# An antibody Fv against a CUB domain of human cubilin

The antibody in this study covered a surface of the cubilin CUB domain made of two kinds of terrain. One was a group of loops carrying two adjacent tyrosines among acidic and small polar residues. The other was a face of β-strands displaying a lysine, an arginine and several aromatic rings. All structures and binding outcomes described here were computed, and none was measured.

Target sequence: GNDNIVGTHGKVASPFWPENYPHNSNYQWTVNVNASHVVHGRILEMDIEEIQNCYYDKLRIYDGPSIHARLIGAYCGTQTESFSSTGNSLTFHFYSDSSISGKGFLLEWFAV

Starting design: VH: QVQLVQSGAEVKKPGSSVKVSCKASGYTDFLANVHWVRQAPGQGLEWIGWIFTHEKVSEYNEKFKGKATITADESTNTAYMELSSLRSEDTAVYYCARKEEFHENRYWGQGTLVTVSS VL: DIQMTQSPSTLSASVGDRVTITCRSSQSHKLSRLKDRLEWYQQKPGKAPKLLIYKSSNLLSGVPARFSGSGSGTEFTLTISSLQPDDFATYYCFQDLPPNFTFGQGTKVEVK

Predicted complex (target, then binder):
Amino acid sequence: GNDNIVGTHGKVASPFWPENYPHNSNYQWTVNVNASHVVHGRILEMDIEEIQNCYYDKLRIYDGPSIHARLIGAYCGTQTESFSSTGNSLTFHFYSDSSISGKGFLLEWFAV
Amino acid sequence: QVQLVQSGAEVKKPGSSVKVSCKASGYTDFLANVHWVRQAPGQGLEWIGWIFTHEKVSEYNEKFKGKATITADESTNTAYMELSSLRSEDTAVYYCARKEEFHENRYWGQGTLVTVSS
Amino acid sequence: DIQMTQSPSTLSASVGDRVTITCRSSQSHKLSRLKDRLEWYQQKPGKAPKLLIYKSSNLLSGVPARFSGSGSGTEFTLTISSLQPDDFATYYCFQDLPPNFTFGQGTKVEVK
Repeated sequence: GNDNIVGTHGKVASPFWPENYPHNSNYQWTVNVNASHVVHGRILEMDIEEIQNCYYDKLRIYDGPSIHARLIGAYCGTQTESFSSTGNSLTFHFYSDSSISGKGFLLEWFAV
Repeated sequence: QVQLVQSGAEVKKPGSSVKVSCKASGYTDFLANVHWVRQAPGQGLEWIGWIFTHEKVSEYNEKFKGKATITADESTNTAYMELSSLRSEDTAVYYCARKEEFHENRYWGQGTLVTVSS
Repeated sequence: DIQMTQSPSTLSASVGDRVTITCRSSQSHKLSRLKDRLEWYQQKPGKAPKLLIYKSSNLLSGVPARFSGSGSGTEFTLTISSLQPDDFATYYCFQDLPPNFTFGQGTKVEVK
């Protein structure tokens, strides 16, 4: 699914959080804030199946309004990271192909 | 429909290099991985390595580290595999196999025969 | 390293026969959390391999229902319930597991 989120602060989580995320996940969230602001976010919790180079499951974060924007990074395992957009939007893409899953992720974001 | 078209057959001398291309056309999703596999005459299939074409992250069979280089160009939906320091035992058909993240199928190219002889 | 051993190497069969091919992974490397990451391929002379079964037991759309797969961990089976003329080919198992992706040596199914 694709969600467009507007506001000044909030949270984004994997499907079924805090229960395990589903196999074959494909979810996108785009956070949009006022044009005069940027989006700052951080991963509060992550428990995504970790295999070498996040081969199966991952959260991708993009600097902009879609997955065609500049890739900030791809994350799995138990990482906690902070990140910021250069414009007024960030996009998150969660992909899962694993037979074994975890809780997923919980992140928060703020207009700054 | 997705099709993978590989570059044509090559005849090479020992010690030279070859670069095989694999172009995806038709409906394609840019979030994909590409594996490279070879098959020597009369032999089974042997895995060489793979690449995530979006992240540009690759991994190799240990046997091919330092010999194979796998790259990708998202703008043309093309993956490449280069082999260096070719020997006669590198004579094989080389295949690319592409899986897009939202599909279960793995699509295969038609194969590229590389013949290494003096 | 994971090694995949198929049996039998060659199988002579008639149209209508039940055909069973076994693939065993080596005991030197165990990735217990990814027990079902095995694929089955069909290859005919001069052609690229064709995917039949993914994640050990899932039949790819468009593949005839007479094909089935089973197993997990170290033992996997491909079954053709009633062999048809189009099924004479070489079959490979492939373990889709980072960091070492591994093919079995192949099983040729030929006319009796």

Numbering runs sequentially along each chain and follows no antibody scheme. Antibody residues are marked heavy or light, and all others belong to cubilin. Each variant was made from the running best, initially the starting design, and compared with it.

## The heavy chain across strands and loops

The first variant combined heavy F30I in CDR-H1 with heavy E55D in CDR-H2. Heavy Phe30 had rested against Ile67 and His68, while heavy Glu55 had formed a salt bridge with Arg60 and touched Leu71. The variant ranked far worse, and no reliable bound arrangement emerged. Both replacements were smaller and may have fallen short of their partners, but their effects could not be separated.

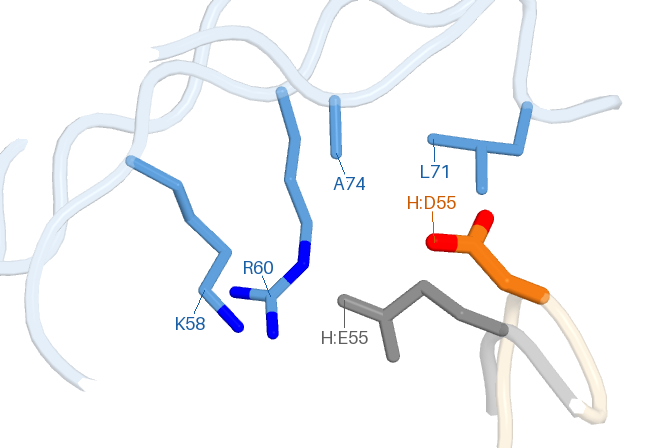
Heavy E55D near Lys58, Arg60 and Leu71, with the variant laid onto the earlier pose; in the close-ups the old side chain is gray, the new one orange and target residues blue. The close-ups each come from a single predicted structure, whose polar contacts are dashed; the text follows the consensus of the predictions, so the two can differ.

Heavy W50S and heavy V57I both lay in CDR-H2, where the tryptophan had packed against Tyr55 and the valine against Asn53. This pair ranked about level with the starting design and was not kept. The isoleucine still met Asn53, but the serine made no lasting contact. Several other side chains surrounded Tyr55, which may explain why losing a large ring was tolerated.

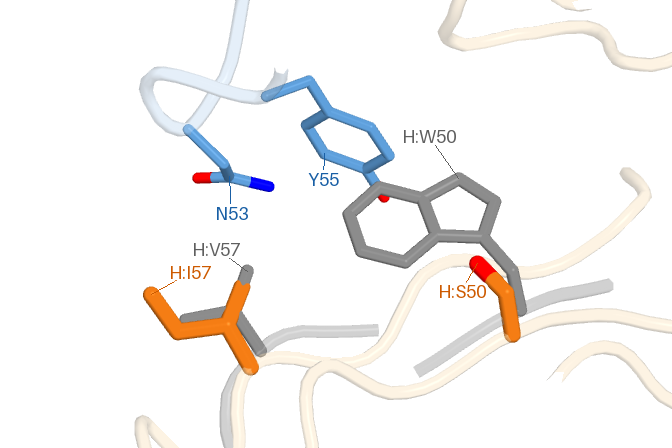
Heavy V57I and heavy W50S beside Asn53 and Tyr55.

Heavy E101D shortened a CDR-H3 glutamate that had paired with Arg60, lain against Tyr95 and made a backbone hydrogen bond to that tyrosine. The result was expected to be a far weaker binder, and its placement on the target was uncertain. Since aspartate retained the charge, reach was probably what mattered: a carboxylate held one methylene closer to the backbone might not meet Arg60.

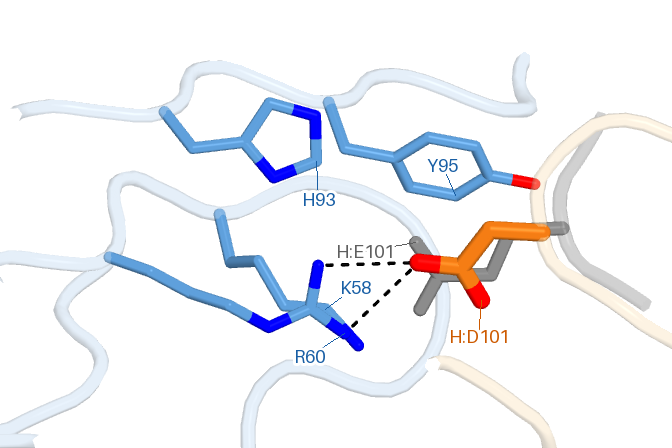
Heavy E101D with Lys58, Arg60, His93 and Tyr95.

## The light chain and the charged contacts

In CDR-L3, light P98L replaced a proline nestled against Ile51, Tyr55 and Tyr56. It ranked lower, with no dependable model of the complex. Proline offers a compact ring to aromatic neighbors and restrains its own backbone, and leucine may have failed to reproduce either property.

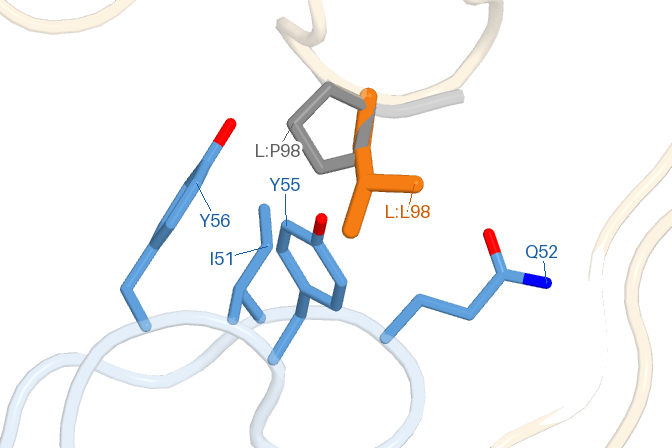
Light P98L among Ile51, Gln52, Tyr55 and Tyr56.

Heavy E55D was then paired with light R33S in CDR-L1. The heavy glutamate had bridged to Arg60, and the light arginine to Glu49. The ranking fell a long way, and the binding mode was left unresolved. Both variants containing heavy E55D had now fared badly, which cast suspicion on the shorter acid, although it was never tested alone.

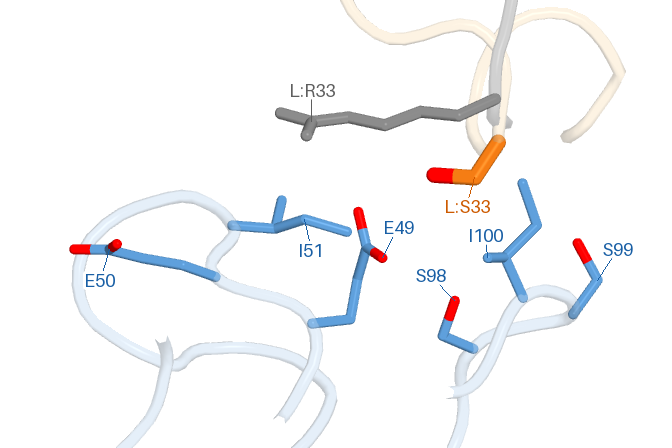
Light R33S near Glu49, Ile51, Ser99 and Ile100.

Another variant carried heavy K99Y and heavy E101V, both in CDR-H3. The lysine had only grazed Tyr95, whereas the glutamate had engaged both Tyr95 and Arg60. This design ranked far worse and could not be positioned with confidence. Valine cannot form a salt bridge, so the result agreed with a need for a long acid at heavy position 101, though the added tyrosine may also have contributed.

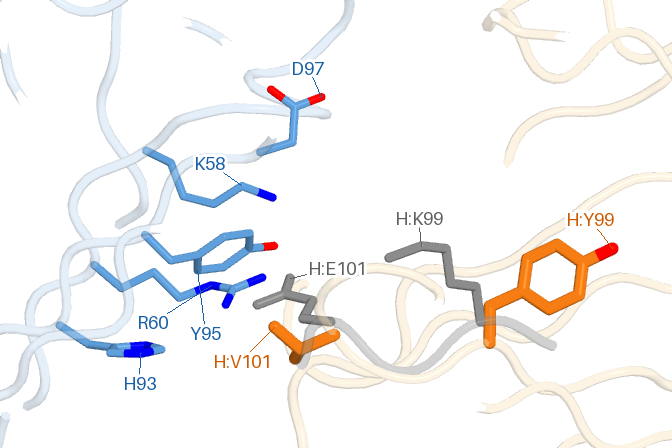
Heavy E101V and heavy K99Y with Lys58, Arg60, Tyr95 and Asp97.

## CDR-H3 on the strand face

Heavy F102S removed a ring that had lain across Asn26, His93 and Tyr95. The variant ranked better and became the running best. The serine merely brushed Asn26. Elsewhere, light Pro98 gained contact with Gln52, while heavy Glu59 lost its hydrogen bond to Gln52 and heavy Glu101 lost its backbone bond to Tyr95. These contacts did not explain the gain, though the bulky ring may have fitted awkwardly on this partly polar patch.

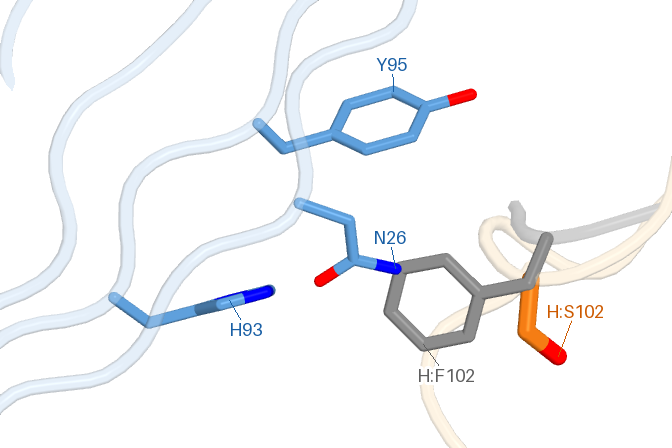
Heavy F102S opposite Asn26, His93 and Tyr95.

## Around Tyr55 and Tyr56

Light R37L changed a CDR-L1 arginine that had leaned on Tyr56 and held Asp97 through a salt bridge and a hydrogen bond to its backbone. A far weaker binder was predicted, without a trustworthy pose. A branched, nonpolar side chain could offer no hydrogen bond to either residue, and plausibly suited this polar site poorly.

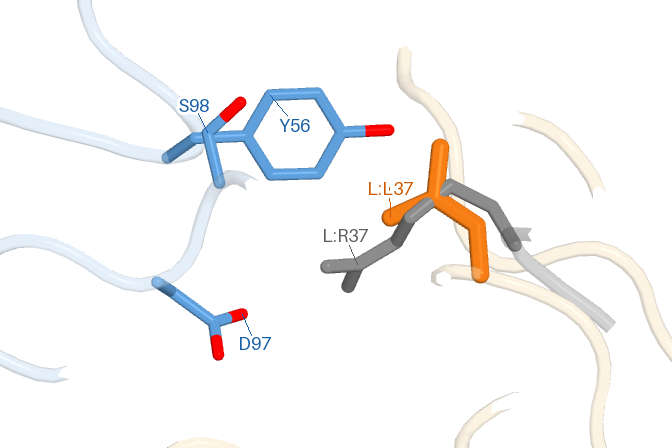
Light R37L by Tyr56, Asp97 and Ser98, with the variant laid onto the earlier pose.

Light Asp96 in CDR-L3 had hydrogen bonded to Tyr55 and made a backbone hydrogen bond with Tyr56. Changing it to leucine, light D96L, gave a much lower ranking. The backbone bond survived, but the bond to Tyr55 disappeared, and light Leu34 came away from Ile51 and Tyr56. New contacts, from light Arg37 to Glu49 and heavy Glu55 to Leu71, did not compensate. Tyr55 probably needed a polar partner here.

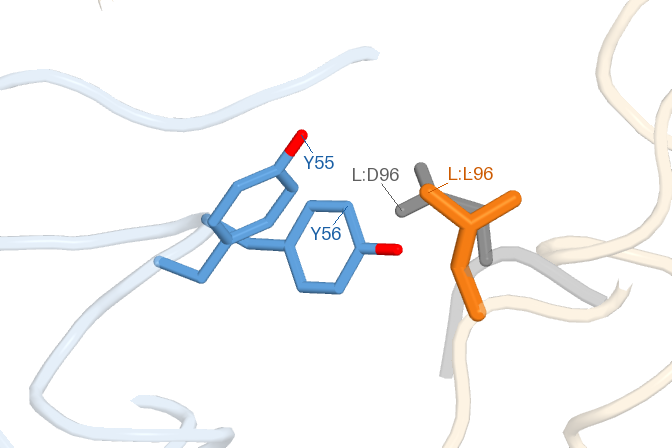
Light D96L next to Tyr55 and Tyr56, with the old binder laid onto the new pose.

Light S32R and light L97I altered two marginal positions: the CDR-L1 serine had no persistent contact, and the CDR-L3 leucine only skimmed Tyr56. Together they ranked higher, and both were carried forward. The arginine just reached Ile100, and the isoleucine remained at the edge of Tyr56. Heavy Trp50 gained contact with Asn53, heavy Glu55 met Leu71, and heavy Glu59 recovered its bond to Gln52. Meanwhile light Leu34 left Ile51 and Tyr56, and light Arg37 lost its bond to the Asp97 backbone. The benefit may have come from a small resettling of the interface, and neither change could claim it alone.

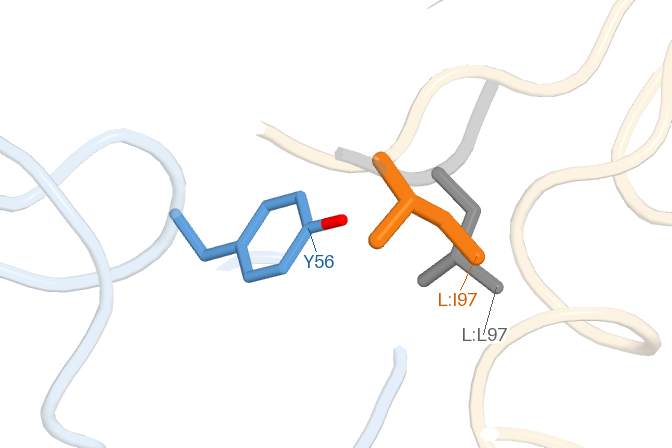
Light L97I beside Tyr56.

## CDR-H1 and CDR-L1

Heavy L31F was made together with light R37S. The leucine had packed against Arg60, and the arginine had contacted Tyr56 and formed a salt bridge with Asp97. This variant was expected to be a stronger binder and took over as the running best.

Heavy Phe31 spanned Arg60, Ile67 and His93, while light Ser37 hydrogen bonded to Tyr56. Heavy Glu101 picked up a salt bridge to Lys58 as heavy Glu55 gave one up. Heavy Glu104 bonded to Ser98 and light Lys30 met Ile51, although heavy Glu59 packed less against Gln52. The broad ring probably covered the strand face better, and serine, unlike the earlier leucine, kept light position 37 polar. Neither change was tested in isolation.

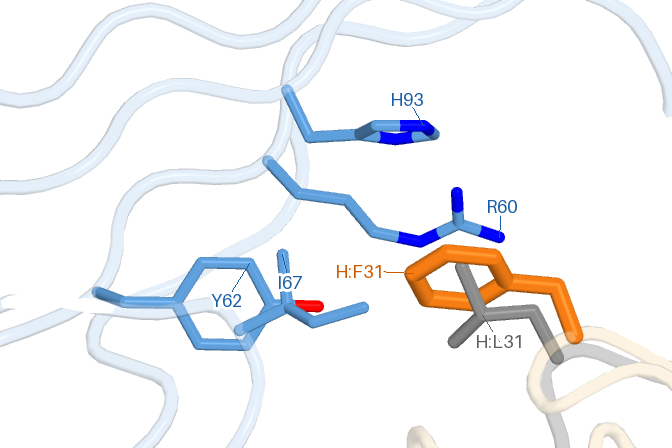
Heavy L31F with Arg60, Tyr62, Ile67 and His93.

Heavy F31H and light L38V followed, replacing the ring that touched Arg60, Ile67 and His93 along with a leucine that had no regular target contact. The variant ranked worse. The histidine stayed on Arg60 and His93 and hydrogen bonded to Tyr62, but it lost Ile67; the valine remained out of contact. Nonpolar coverage may have been worth more than the new bond, though the valine could have acted indirectly.

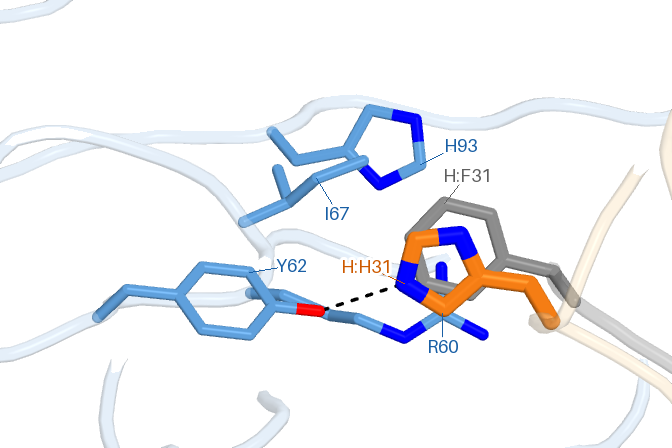
Heavy F31H facing Arg60, Tyr62, Ile67 and His93.

## The two CDR3 loops

Light P98Y put an aromatic ring in place of the proline against Ile51, Tyr55 and Tyr56. It ranked far lower. The tyrosine kept those neighbors, packed against and hydrogen bonded to Gln52, and made a backbone bond with Tyr56, while heavy Phe31 reached Tyr62. However, heavy Trp50 lost Asn53, heavy Phe52 lost Lys58, and heavy Glu104 lost Ser98. The richer local contacts apparently came at the expense of the heavy chain's fit.

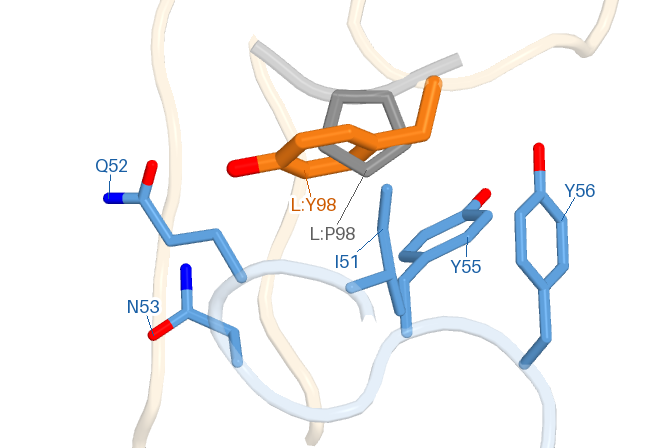
Light P98Y among Ile51, Gln52, Asn53, Tyr55 and Tyr56.

Heavy E104V and light F101Y changed a glutamate hydrogen bonded to Ser98 and a phenylalanine packed against Tyr55. The combination was expected to be a weaker binder. The new tyrosine still lay on Tyr55, but the valine made no stable contact. Heavy Phe52 also parted from Lys58, and light Ser37 lost its bond to Tyr56. Either the missing acid or the added hydroxyl could have been responsible.

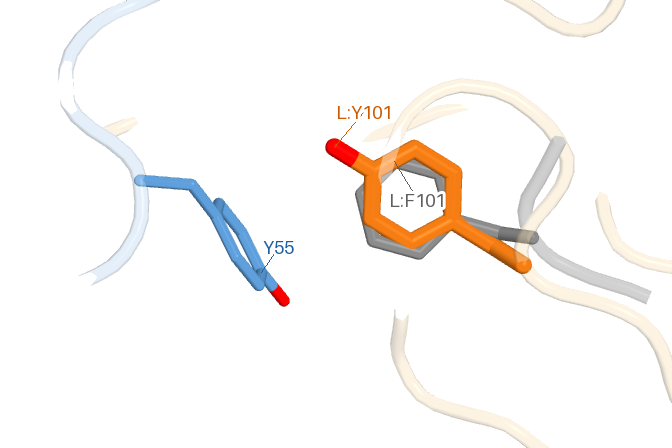
Light F101Y against Tyr55.

Heavy R106K, at a CDR-H3 position with no sustained target contact, was combined with light P98I, at the proline touching Ile51, Tyr55 and Tyr56. This variant ranked far worse. Neither new side chain held on to the target. Heavy Glu59 gained a bond to Asn53, but heavy Trp50, heavy Phe52 and light Lys30 lost Asn53, Lys58 and Ile51, respectively. Given the leucine and tyrosine results, removing the proline was the likelier cause.

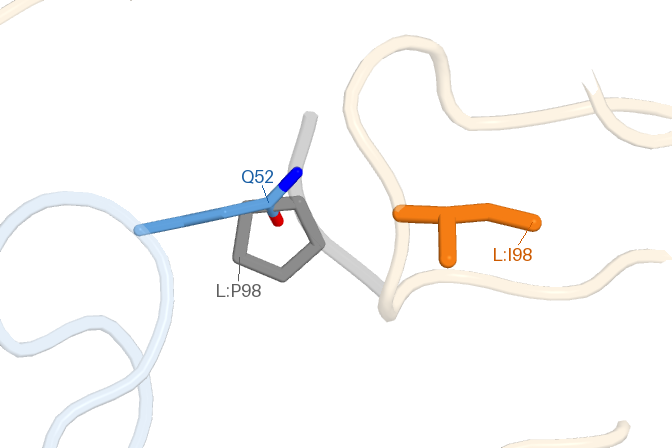
Light P98I near Gln52, with the old binder laid onto the new pose.

## The resulting interface

The best design overall carried heavy L31F and F102S with light S32R, R37S and L97I. It ranked far better than the starting design, and its interface was predicted with confidence.

Final design: VH: QVQLVQSGAEVKKPGSSVKVSCKASGYTDFFANVHWVRQAPGQGLEWIGWIFTHEKVSEYNEKFKGKATITADESTNTAYMELSSLRSEDTAVYYCARKEESHENRYWGQGTLVTVSS VL: DIQMTQSPSTLSASVGDRVTITCRSSQSHKLRRLKDSLEWYQQKPGKAPKLLIYKSSNLLSGVPARFSGSGSGTEFTLTISSLQPDDFATYYCFQDIPPNFTFGQGTKVEVK

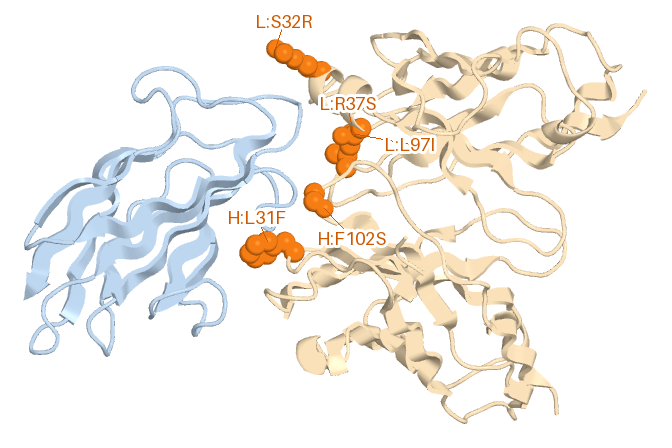
The whole final complex, with the target pale blue, the binder pale orange and the side chains that differ from the start shown as orange spheres.

Around Tyr55 and Tyr56, the predictions favored a compact proline at light 98 and a hydrogen-bonding aspartate at light 96. Heavy His35, heavy Trp50, heavy Phe52 and light Phe101 completed the setting for Tyr55. Light position 37 suited a polar residue, and light Arg33 paired with Glu49 and Asp97 in the final model.

At Lys58 and Arg60, the predictions favored long acids, most clearly glutamate at heavy 101 and more tentatively at heavy 55. The best design also had phenylalanines at heavy 30 and 31 over Ile67 and its neighbors, and serine outranked phenylalanine at heavy 102. The changes to avoid were shortening those glutamates, placing leucine at light 37 or 96, and putting larger side chains in place of light Pro98, even when they added contacts.